Designing a minibinder against a Thiohalophilus polyketide cyclase family protein

A tryptophan sits among prolines and other nonpolar residues on a loop of our target, a polyketide cyclase/dehydrase/lipid transport protein from Thiohalophilus (possibly just one domain of it). The binder is a helical miniprotein of 75 residues. Structures and outcomes here are all computed, with each effect judged from a model of the interface and nothing measured in a lab.

Target sequence: MVACLCPAALHAGEILHSQVRRDGDHFLIHLQMQIDVPTNAVYRQLTDYDQLHRLSEVIVSSRVIDTQGERQRVEVISEGCVLVFCRRVTQVQIATSLGQGYIRLIDDPQQSDFHSGRTLWHIAPAGHGTRVTLSADLQPRFWVPPLIGTAIFKHKLLNESTTLINNLEQRAPDVP

Starting binder: QQQLEELLKLFAKDYIKKGYPPFDPNDPDFEALVIFLAFLVAALFGGGDDAFEQDEETAKKVVERFLKILKELQQ

Here is the predicted structure of the unmutated complex.
Amino acid sequence: MVACLCPAALHAGEILHSQVRRDGDHFLIHLQMQIDVPTNAVYRQLTDYDQLHRLSEVIVSSRVIDTQGERQRVEVISEGCVLVFCRRVTQVQIATSLGQGYIRLIDDPQQSDFHSGRTLWHIAPAGHGTRVTLSADLQPRFWVPPLIGTAIFKHKLLNESTTLINNLEQRAPDVP
Amino acid sequence: QQQLEELLKLFAKDYIKKGYPPFDPNDPDFEALVIFLAFLVAALFGGGDDAFEQDEETAKKVVERFLKILKELQQ
């Protein structure tokens, strides 16, 4: 009998909704999460663009390369692997804090592996924690197979979202 | 098997139709293709995270078969 049961399951964050659709070469993503962390701590961690690698196992590096007021130019290099096969993806985005918990990210197609990319985060109090909604429209430069690409993308999204929730909850005590 | 062969043909035709460059094993876009094909094998035939080591040989064979089909279609 395994006696070590984790009591944290009572307030573990969860994915409330996830959807990936493909429209031509565009991938439309909608994700909603409940996170058992105060909203200010969630917002600070998600906007600490030099430290996003701490929230994700696939982010190799993340850094702010330019700042102009509420706009920050952020470079994220990610590496996705299936078995021994790995691919690095570079994304350079202009992140804008819009107020009231909204963050807009727009890909720079000149420096990104995406022809276009638009992402909106909404971070707001809900229940005992924080509700985070992500909406995105991404057009990759790289080939994504027909039929199964959305399923693969959704599988990766769910894994990364679970990791994100866990890291946000684990690191929350260290946020000022 | 037979369903996988037809799926690989469909993928190769789509790759060509969308105008992606001719196959070059040193091209980073080739590595992205390999990742998606290997992920396909893992998603369709894998049992769990630890099954990936057994699926690696199968994934390599699927990639090799796909590349042969792609080469034949691009001649």
């Amino acid at each position: 009998m395994v006696a070590c049961l984790c009591p944290a399951a009572l307030h573990a964050g969860e994915i409330l909704h996830s959807q990936v659709r493909r429209d031509g070469d565009h991938f439309l993503i909608h994700l909603q999460m409940q996170i058992d962390v105060p909203t200010n701590a969630v917002y600070r961690q998600l906007t600490d663009y030099d430290q996003l690698h701490r929230l994700s196992e696939v982010i190799v590096s993340s850094r702010v390369i330019d700042t102009q007021g509420e706009r920050q130019r952020v470079e994220v290099i990610s590496e996705g692997c299936v078995l021994v096969f790995c691919r690095r993806v570079t994304q350079v985005q202009i992140a804008t804090s819009l107020g009231q918990g909204y963050i807009r990210l727009i890909d720079d197609p000149q420096q990104s592996d995406f022809h276009s990319g638009r992402t909106l985060w909404h971070i707001a109090p809900a229940g005992h924690g924080t509700r985070v909604t992500l909406s995105a429209d991404l057009q990759p430069r790289f080939w994504v197979p027909p039929l199964i690409g959305t399923a693969i993308f959704k599988h990766k999204l769910l894994n990364e979202s679970t990791t994100l929730i866990n890291n946000l909850e684990q690191r929350a005590p260290d946020v000022p | 098997q037979q369903q996988l062969e037809e799926l690989l043909k469909l993928f190769a035709k789509d790759y060509i139709k969308k105008g992606y460059p001719p196959f070059d094993p040193n091209d980073p876009d080739f590595e992205a293709l390999v990742i998606f094909l290997a992920f396909l094998v893992a998603a369709l035939f894998g049992g769990g995270d630890d099954a990936f080591e057994q699926d690696e040989e199968t994934a390599k064979k699927v990639v090799e078969r796909f590349l042969k089909i792609l080469k034949e279609l691009q001649q």

In the starting model, binder helix 1 lies along the target's Trp143 loop, helix 3 meets the stretch from Leu83 to Phe85, and helix 2 touches both regions. Each step mutates the template, meaning the best binder so far.

Step 1. Problem: What do E31S in helix 2 and D55L in helix 3 do together? Solution: The modelled interface improves, and both enter the template. Glu31 only grazes the target's Cys86 and Arg87, whereas the smaller Ser31 settles against Arg87. Leu55 turns the aspartate's faint contact with target Leu83 into a firm one. Pairing two leucines plausibly helps, though the credit cannot be divided.

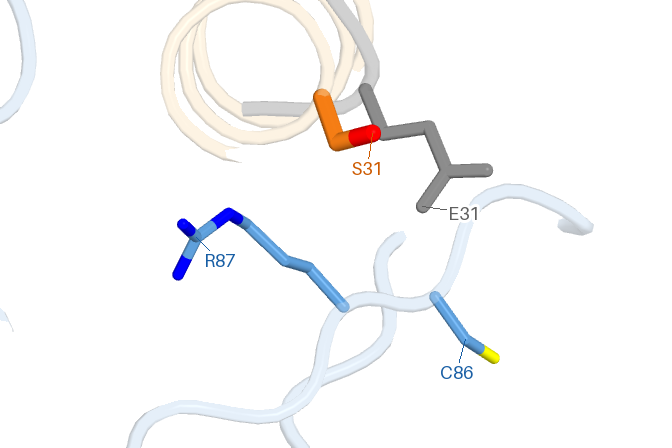
E31S beside target Cys86 and Arg87, with the old side chain gray, the new one orange and target residues blue. Throughout, dashed lines are the polar contacts of just the one model drawn; some don't hold up in repeat predictions, and the text doesn't count them.

Step 2. Problem: How does the binder respond to E56V in helix 3? Solution: It ranks far higher and becomes the template. Glu56 lies against the target's Leu83 and Val84, while Val56 rests on Val84 and Phe85. These side chains offer a carboxylate no partner, so valine probably covers them without the cost of stripping water from a charge.

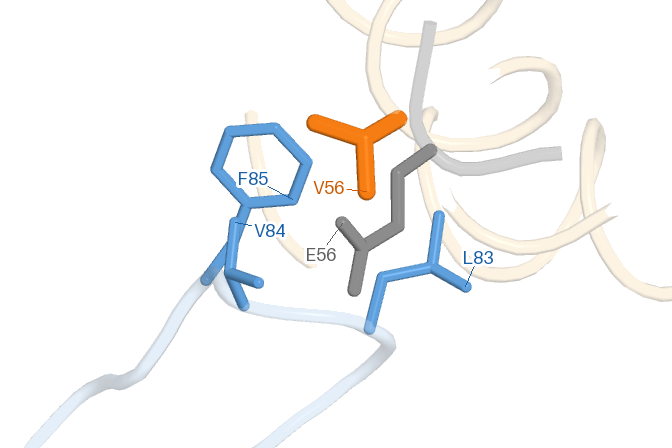
E56V with target Leu83, Val84 and Phe85.

Step 3. Problem: What follows from D14Y and K18Q in helix 1, with P28Q in helix 2? Solution: The variant ranks far lower, and the template stands. The model cannot place it reliably, so only the old contacts guide us. Asp14 hydrogen-bonds to target Trp143 and touches Pro146, Lys18 sits near the like-charged Arg22, and the backbone of Pro28 bonds to Arg87. Losing the aspartate's bond is one possible cause.

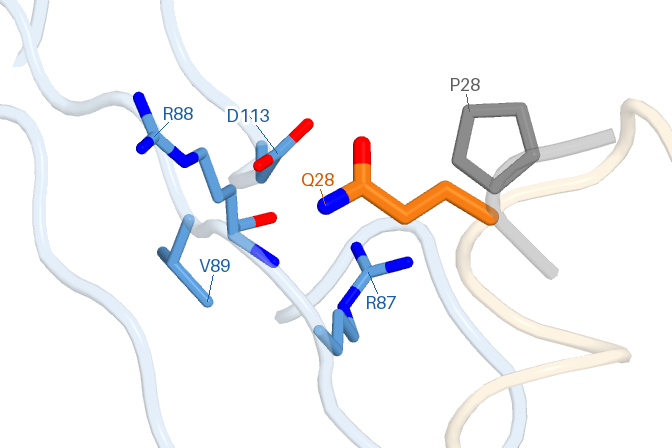
P28Q, laid onto the earlier design's pose, with target Arg87, Arg88, Val89 and Asp113.

Step 4. Problem: What is the effect of Y20L, in the loop after helix 1? Solution: It is expected to hurt, so tyrosine stays. Tyr20 spans the target's Phe142 and Trp143, but Leu20 reaches only the tryptophan. A broad ring seems to cover this aromatic pair better than a shorter, branched side chain.

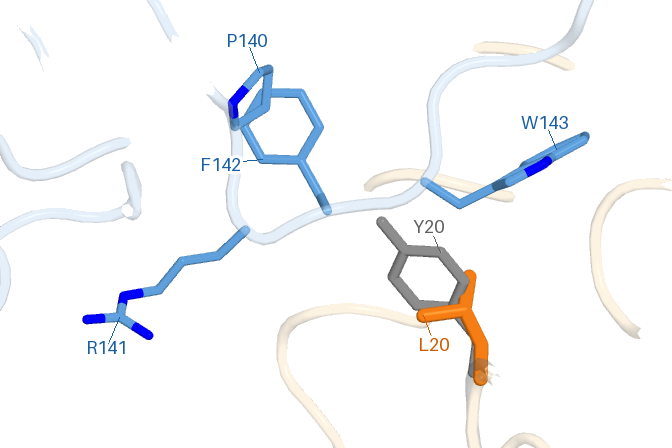
Y20L with target Pro140, Arg141, Phe142 and Trp143.

Step 5. Problem: Where does D29Q in helix 2 leave the design? Solution: It ranks about level, and the template keeps aspartate. Both residues touch target Phe142, and the longer glutamine also hydrogen-bonds to the backbone of Arg141 and Trp143. Such bonds may merely replace ones made with water, which would explain the lack of gain.

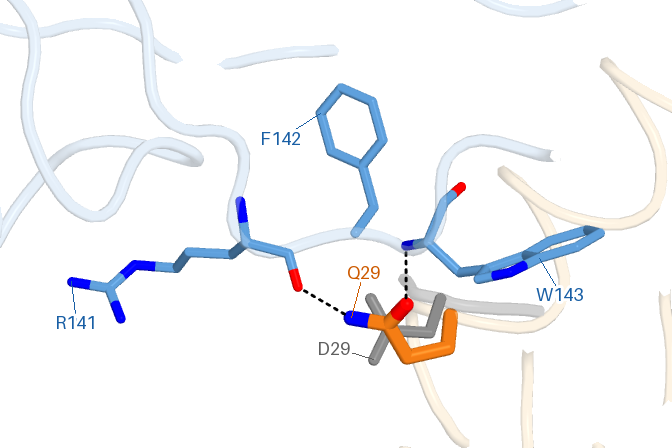
D29Q with target Arg141, Phe142 and Trp143.

Step 6. Problem: How do F11L in helix 1 and A32L in helix 2 fare? Solution: The modelled interface deteriorates, and neither is kept. Phe11 touches the target's Trp143, Pro145, Pro146 and Ile148, whereas Leu11 misses Pro145 and Ile148. Leu32 has the same partners as alanine, Arg87 and Phe142. Elsewhere, binder Ile35 gains Arg87 and Leu10 leaves Pro146. Thinner coverage of the loop is a likely cause, but crowding at position 32 remains possible.

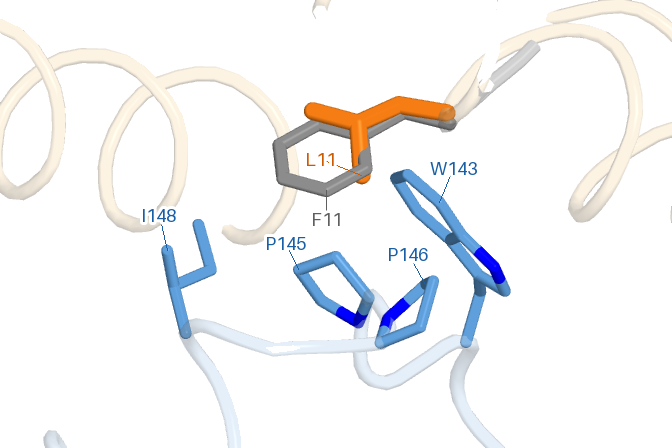
F11L with target Trp143, Pro145, Pro146 and Ile148.

Step 7. Problem: What happens when Y20I in the loop joins S31Y and F36V in helix 2? Solution: The ranking drops sharply, leaving the template as it is. No dependable binding geometry emerges. In the template, Tyr20 covers the target's Phe142 and Trp143, Ser31 hydrogen-bonds to Arg87, and Phe36 nestles among Phe142, Val144, Pro145 and Ile152. Shrinking the rings could leave gaps, and a tyrosine at 31 could crowd the arginine.

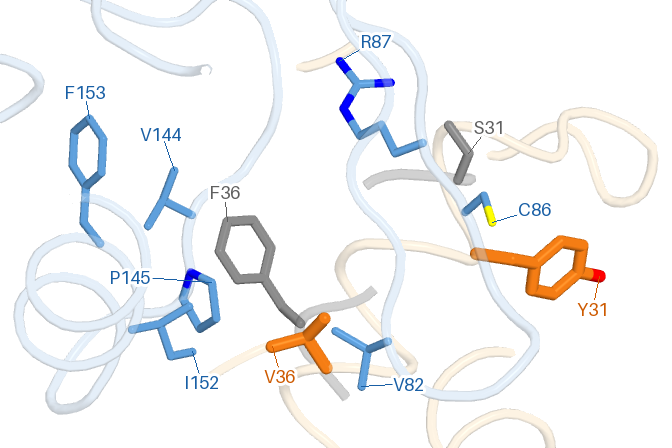
F36V and S31Y with target Val82, Cys86, Arg87, Val144, Pro145, Ile152 and Phe153.

Step 8. Problem: What comes of D14K and Y15R in helix 1, plus Y20S in the loop? Solution: The set is expected to hurt badly and is discarded. The variant's position on the target is uncertain. All three original residues contact target Trp143, so swapping them for two positive charges and a small serine probably dismantles much of its surroundings.

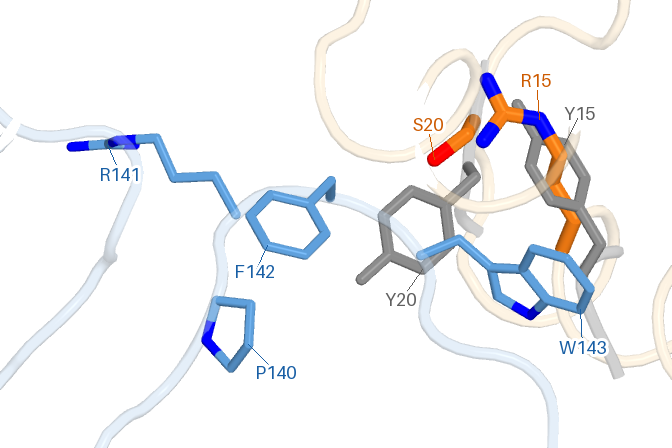
Y20S and Y15R, laid onto the earlier design's pose, with target Pro140, Arg141, Phe142 and Trp143.

Step 9. Problem: What about Q2E, L33V and K60F, one in each helix? Solution: The modelled interface improves, and all three carry forward. Position 2 has no lasting target contact either way, and Val33 touches target Trp143 as leucine does. Phe60 takes over the lysine's contact with Phe85, while binder Asp29 slips off Phe142. The new ring-to-ring pairing is a plausible source of the gain, though it is not tested alone.

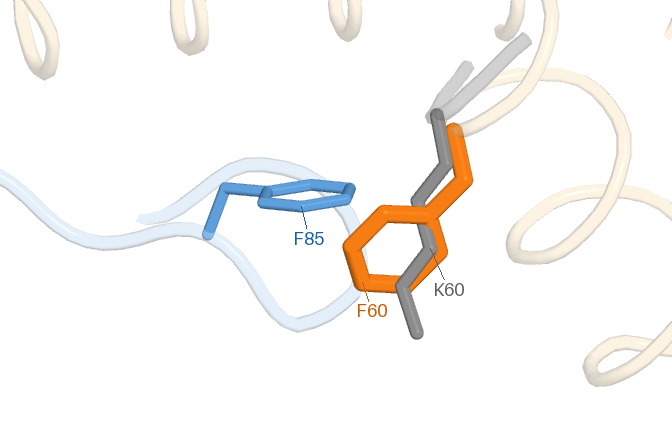
K60F with target Phe85.

Step 10. Problem: How does helix 3 take L55Y and F60L? Solution: The variant ranks much lower and is set aside. Tyr55 loses the leucine's hold on target Leu83, and Leu60 only brushes Phe85. Helix 2 contacts also rearrange: binder Phe30 and Ser31 meet Phe85 as Ile35 leaves it, Ala32 loses Phe142, and Arg87 trades its hydrogen bond with Ser31 for a salt bridge with Asp29. The new contacts evidently do not make up for the losses.

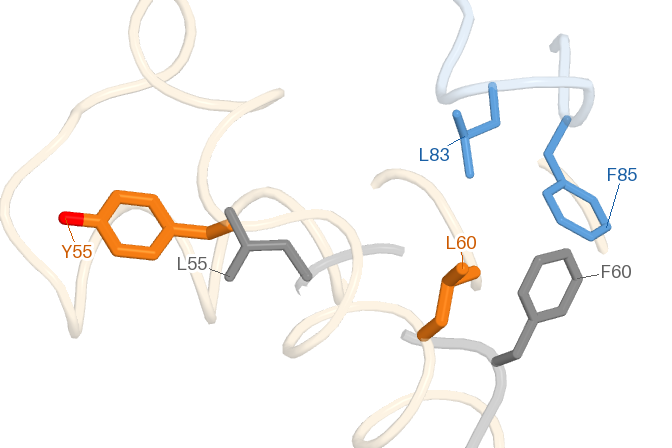
F60L and L55Y with target Leu83 and Phe85.

Step 11. Problem: What results from D14Y in helix 1 with I35L in helix 2? Solution: The modelled interface deteriorates severely, so the template is unchanged. The prediction finds no convincing placement. Asp14's bond to target Trp143 is again at stake, as is Ile35's fit against Phe85, Cys86 and Arg87. Leucine branches farther from the backbone and may fit differently, but D14Y, shared with step 3, could be enough.

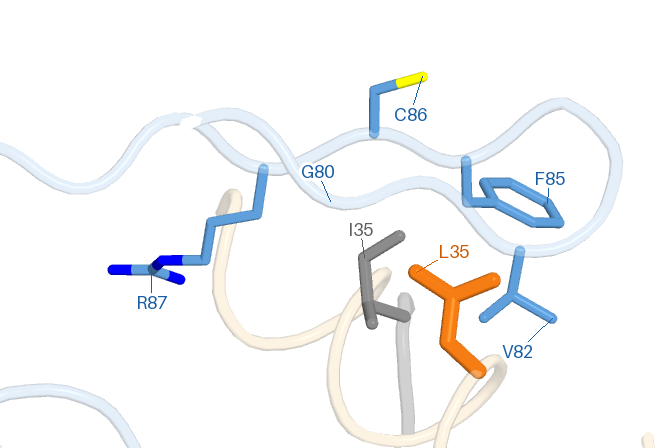
I35L with target Gly80, Val82, Phe85, Cys86 and Arg87.

Step 12. Problem: What does the loop mutation F23L do alongside D29Q? Solution: The pair is expected to help and joins the template. Neither residue at 23 steadily touches the target. Asp29 only skims target Phe142, whereas Gln29 rests on it and bonds to the backbone of Arg141 and Trp143. Binder Phe66 gains Trp143, and Tyr20 loses a bond to the Arg141 backbone. Since D29Q is neutral in step 5, the gain may depend on F23L or on the mutations adopted in step 9.

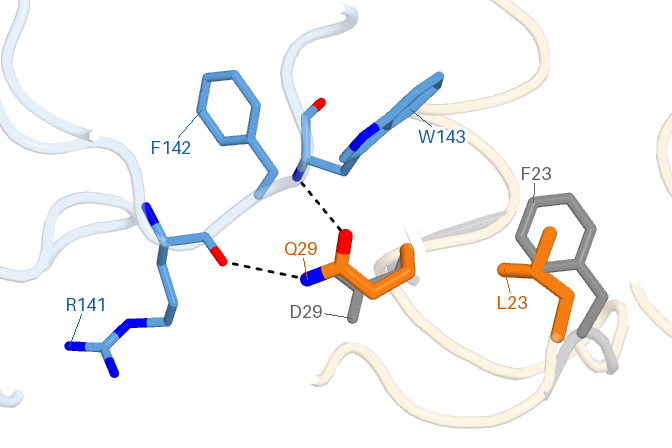
D29Q and F23L with target Arg141, Phe142 and Trp143.

Step 13. Problem: How do L7V and F11K in helix 1 compare with the template? Solution: They rank far lower and are dropped. The model gives no trustworthy arrangement of the complex. Leu7 has only a glancing contact with target Leu147, so suspicion falls on Phe11. A charged lysine is probably a poor substitute for a ring among Trp143, Pro145, Pro146 and Ile148.

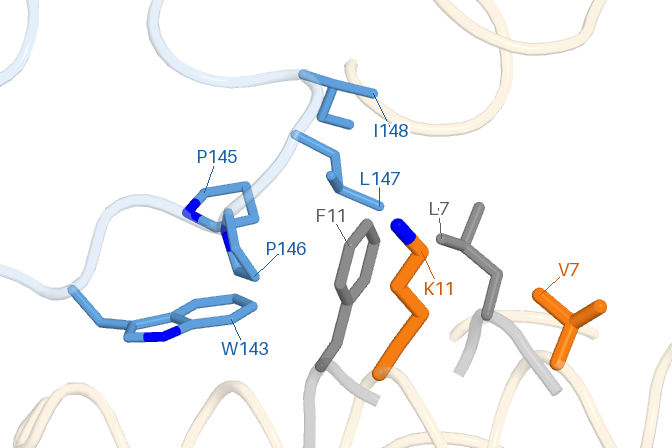
F11K and L7V, laid onto the earlier design's pose, with target Trp143, Pro145, Pro146, Leu147 and Ile148.

Step 14. Problem: What do we get from D14M in helix 1, with V56I and A59V in helix 3? Solution: The combination is expected to hurt greatly, and none of it is retained. Where this variant sits is unresolved. Val56 and Ala59, which touch the target's Val84 and Phe85 respectively, both grow while staying nonpolar. Methionine, however, is unlikely to reproduce Asp14's hydrogen bond to Trp143, which makes it the leading suspect.

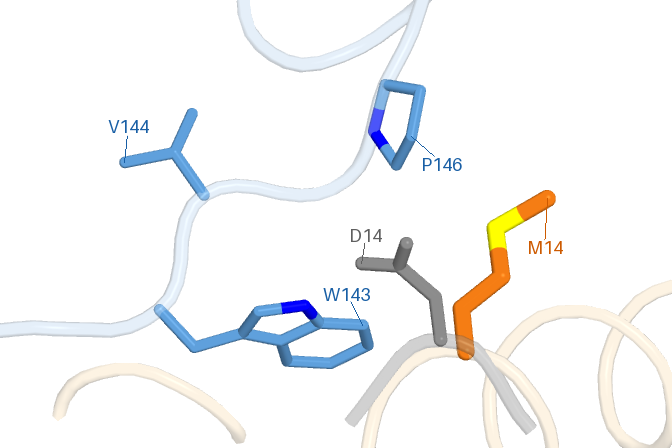
D14M with target Trp143, Val144 and Pro146.

Step 15. Problem: What does A59V do alone? Solution: The modelled interface holds steady, and alanine stays. Valine keeps the contact with target Phe85, while binder Val56 gains Leu83 and Phe85 and Ile35 gains Arg87, all without evident benefit. This tolerance suggests that the drop in step 14 involves D14M or V56I.

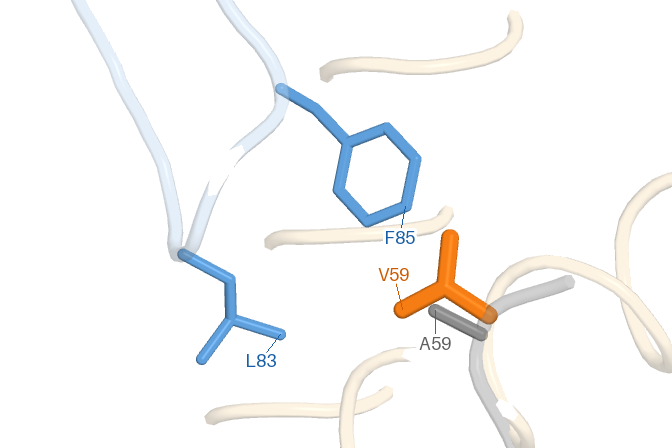
A59V with target Leu83 and Phe85.

Step 16. Problem: What changes with P28A in helix 2? Solution: The ranking hardly moves, so the template keeps proline. Alanine makes the same backbone hydrogen bond to target Arg87, although binder Phe66 loses touch with Trp143. A bond made by the main chain apparently does not need the proline ring.

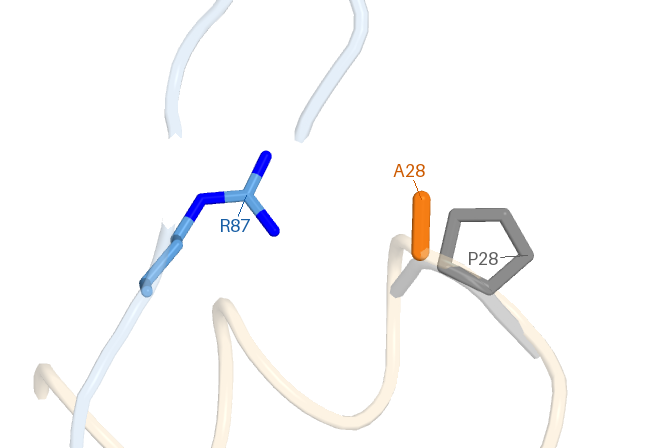
P28A with target Arg87.

The best design overall is the template from step 12, carrying Q2E, F23L, D29Q, E31S, L33V, D55L, E56V and K60F. It ranks far higher than the start, and its interface is predicted with confidence.

Final binder: QEQLEELLKLFAKDYIKKGYPPLDPNDPQFSAVVIFLAFLVAALFGGGDDAFEQLVETAFKVVERFLKILKELQQ

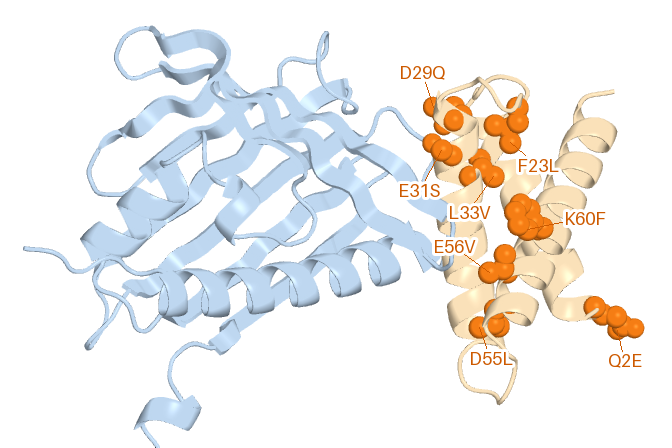
The whole final complex, with the target pale blue, the binder pale orange and side chains that differ from the start as orange spheres.

What does this target want from a binder? Around its loop from Phe142 to Ile148, the predictions favor aromatic side chains at binder positions 11, 15, 20 and 36, with direct evidence only for Tyr20. They also favor keeping Asp14 bonded to Trp143. Every variant that replaces it ranks far lower, although each carries other mutations too.

Along the target's Val82 to Phe85, the predictions favor nonpolar cover: Ile35, Leu55, Phe60 and especially Val56, the clearest single gain. At the polar edges they accept a small serine at 31 beside Arg87 and a glutamine at 29 reaching the loop backbone. Position 28 takes proline or alanine, and position 59 alanine or valine.

The models argue against placing charges on either nonpolar patch, shrinking the rings that cover them, or putting a bulky tyrosine at 31 or 55, though most of these warnings come from combined mutations. Extra contacts alone are no guarantee of a better predicted interface.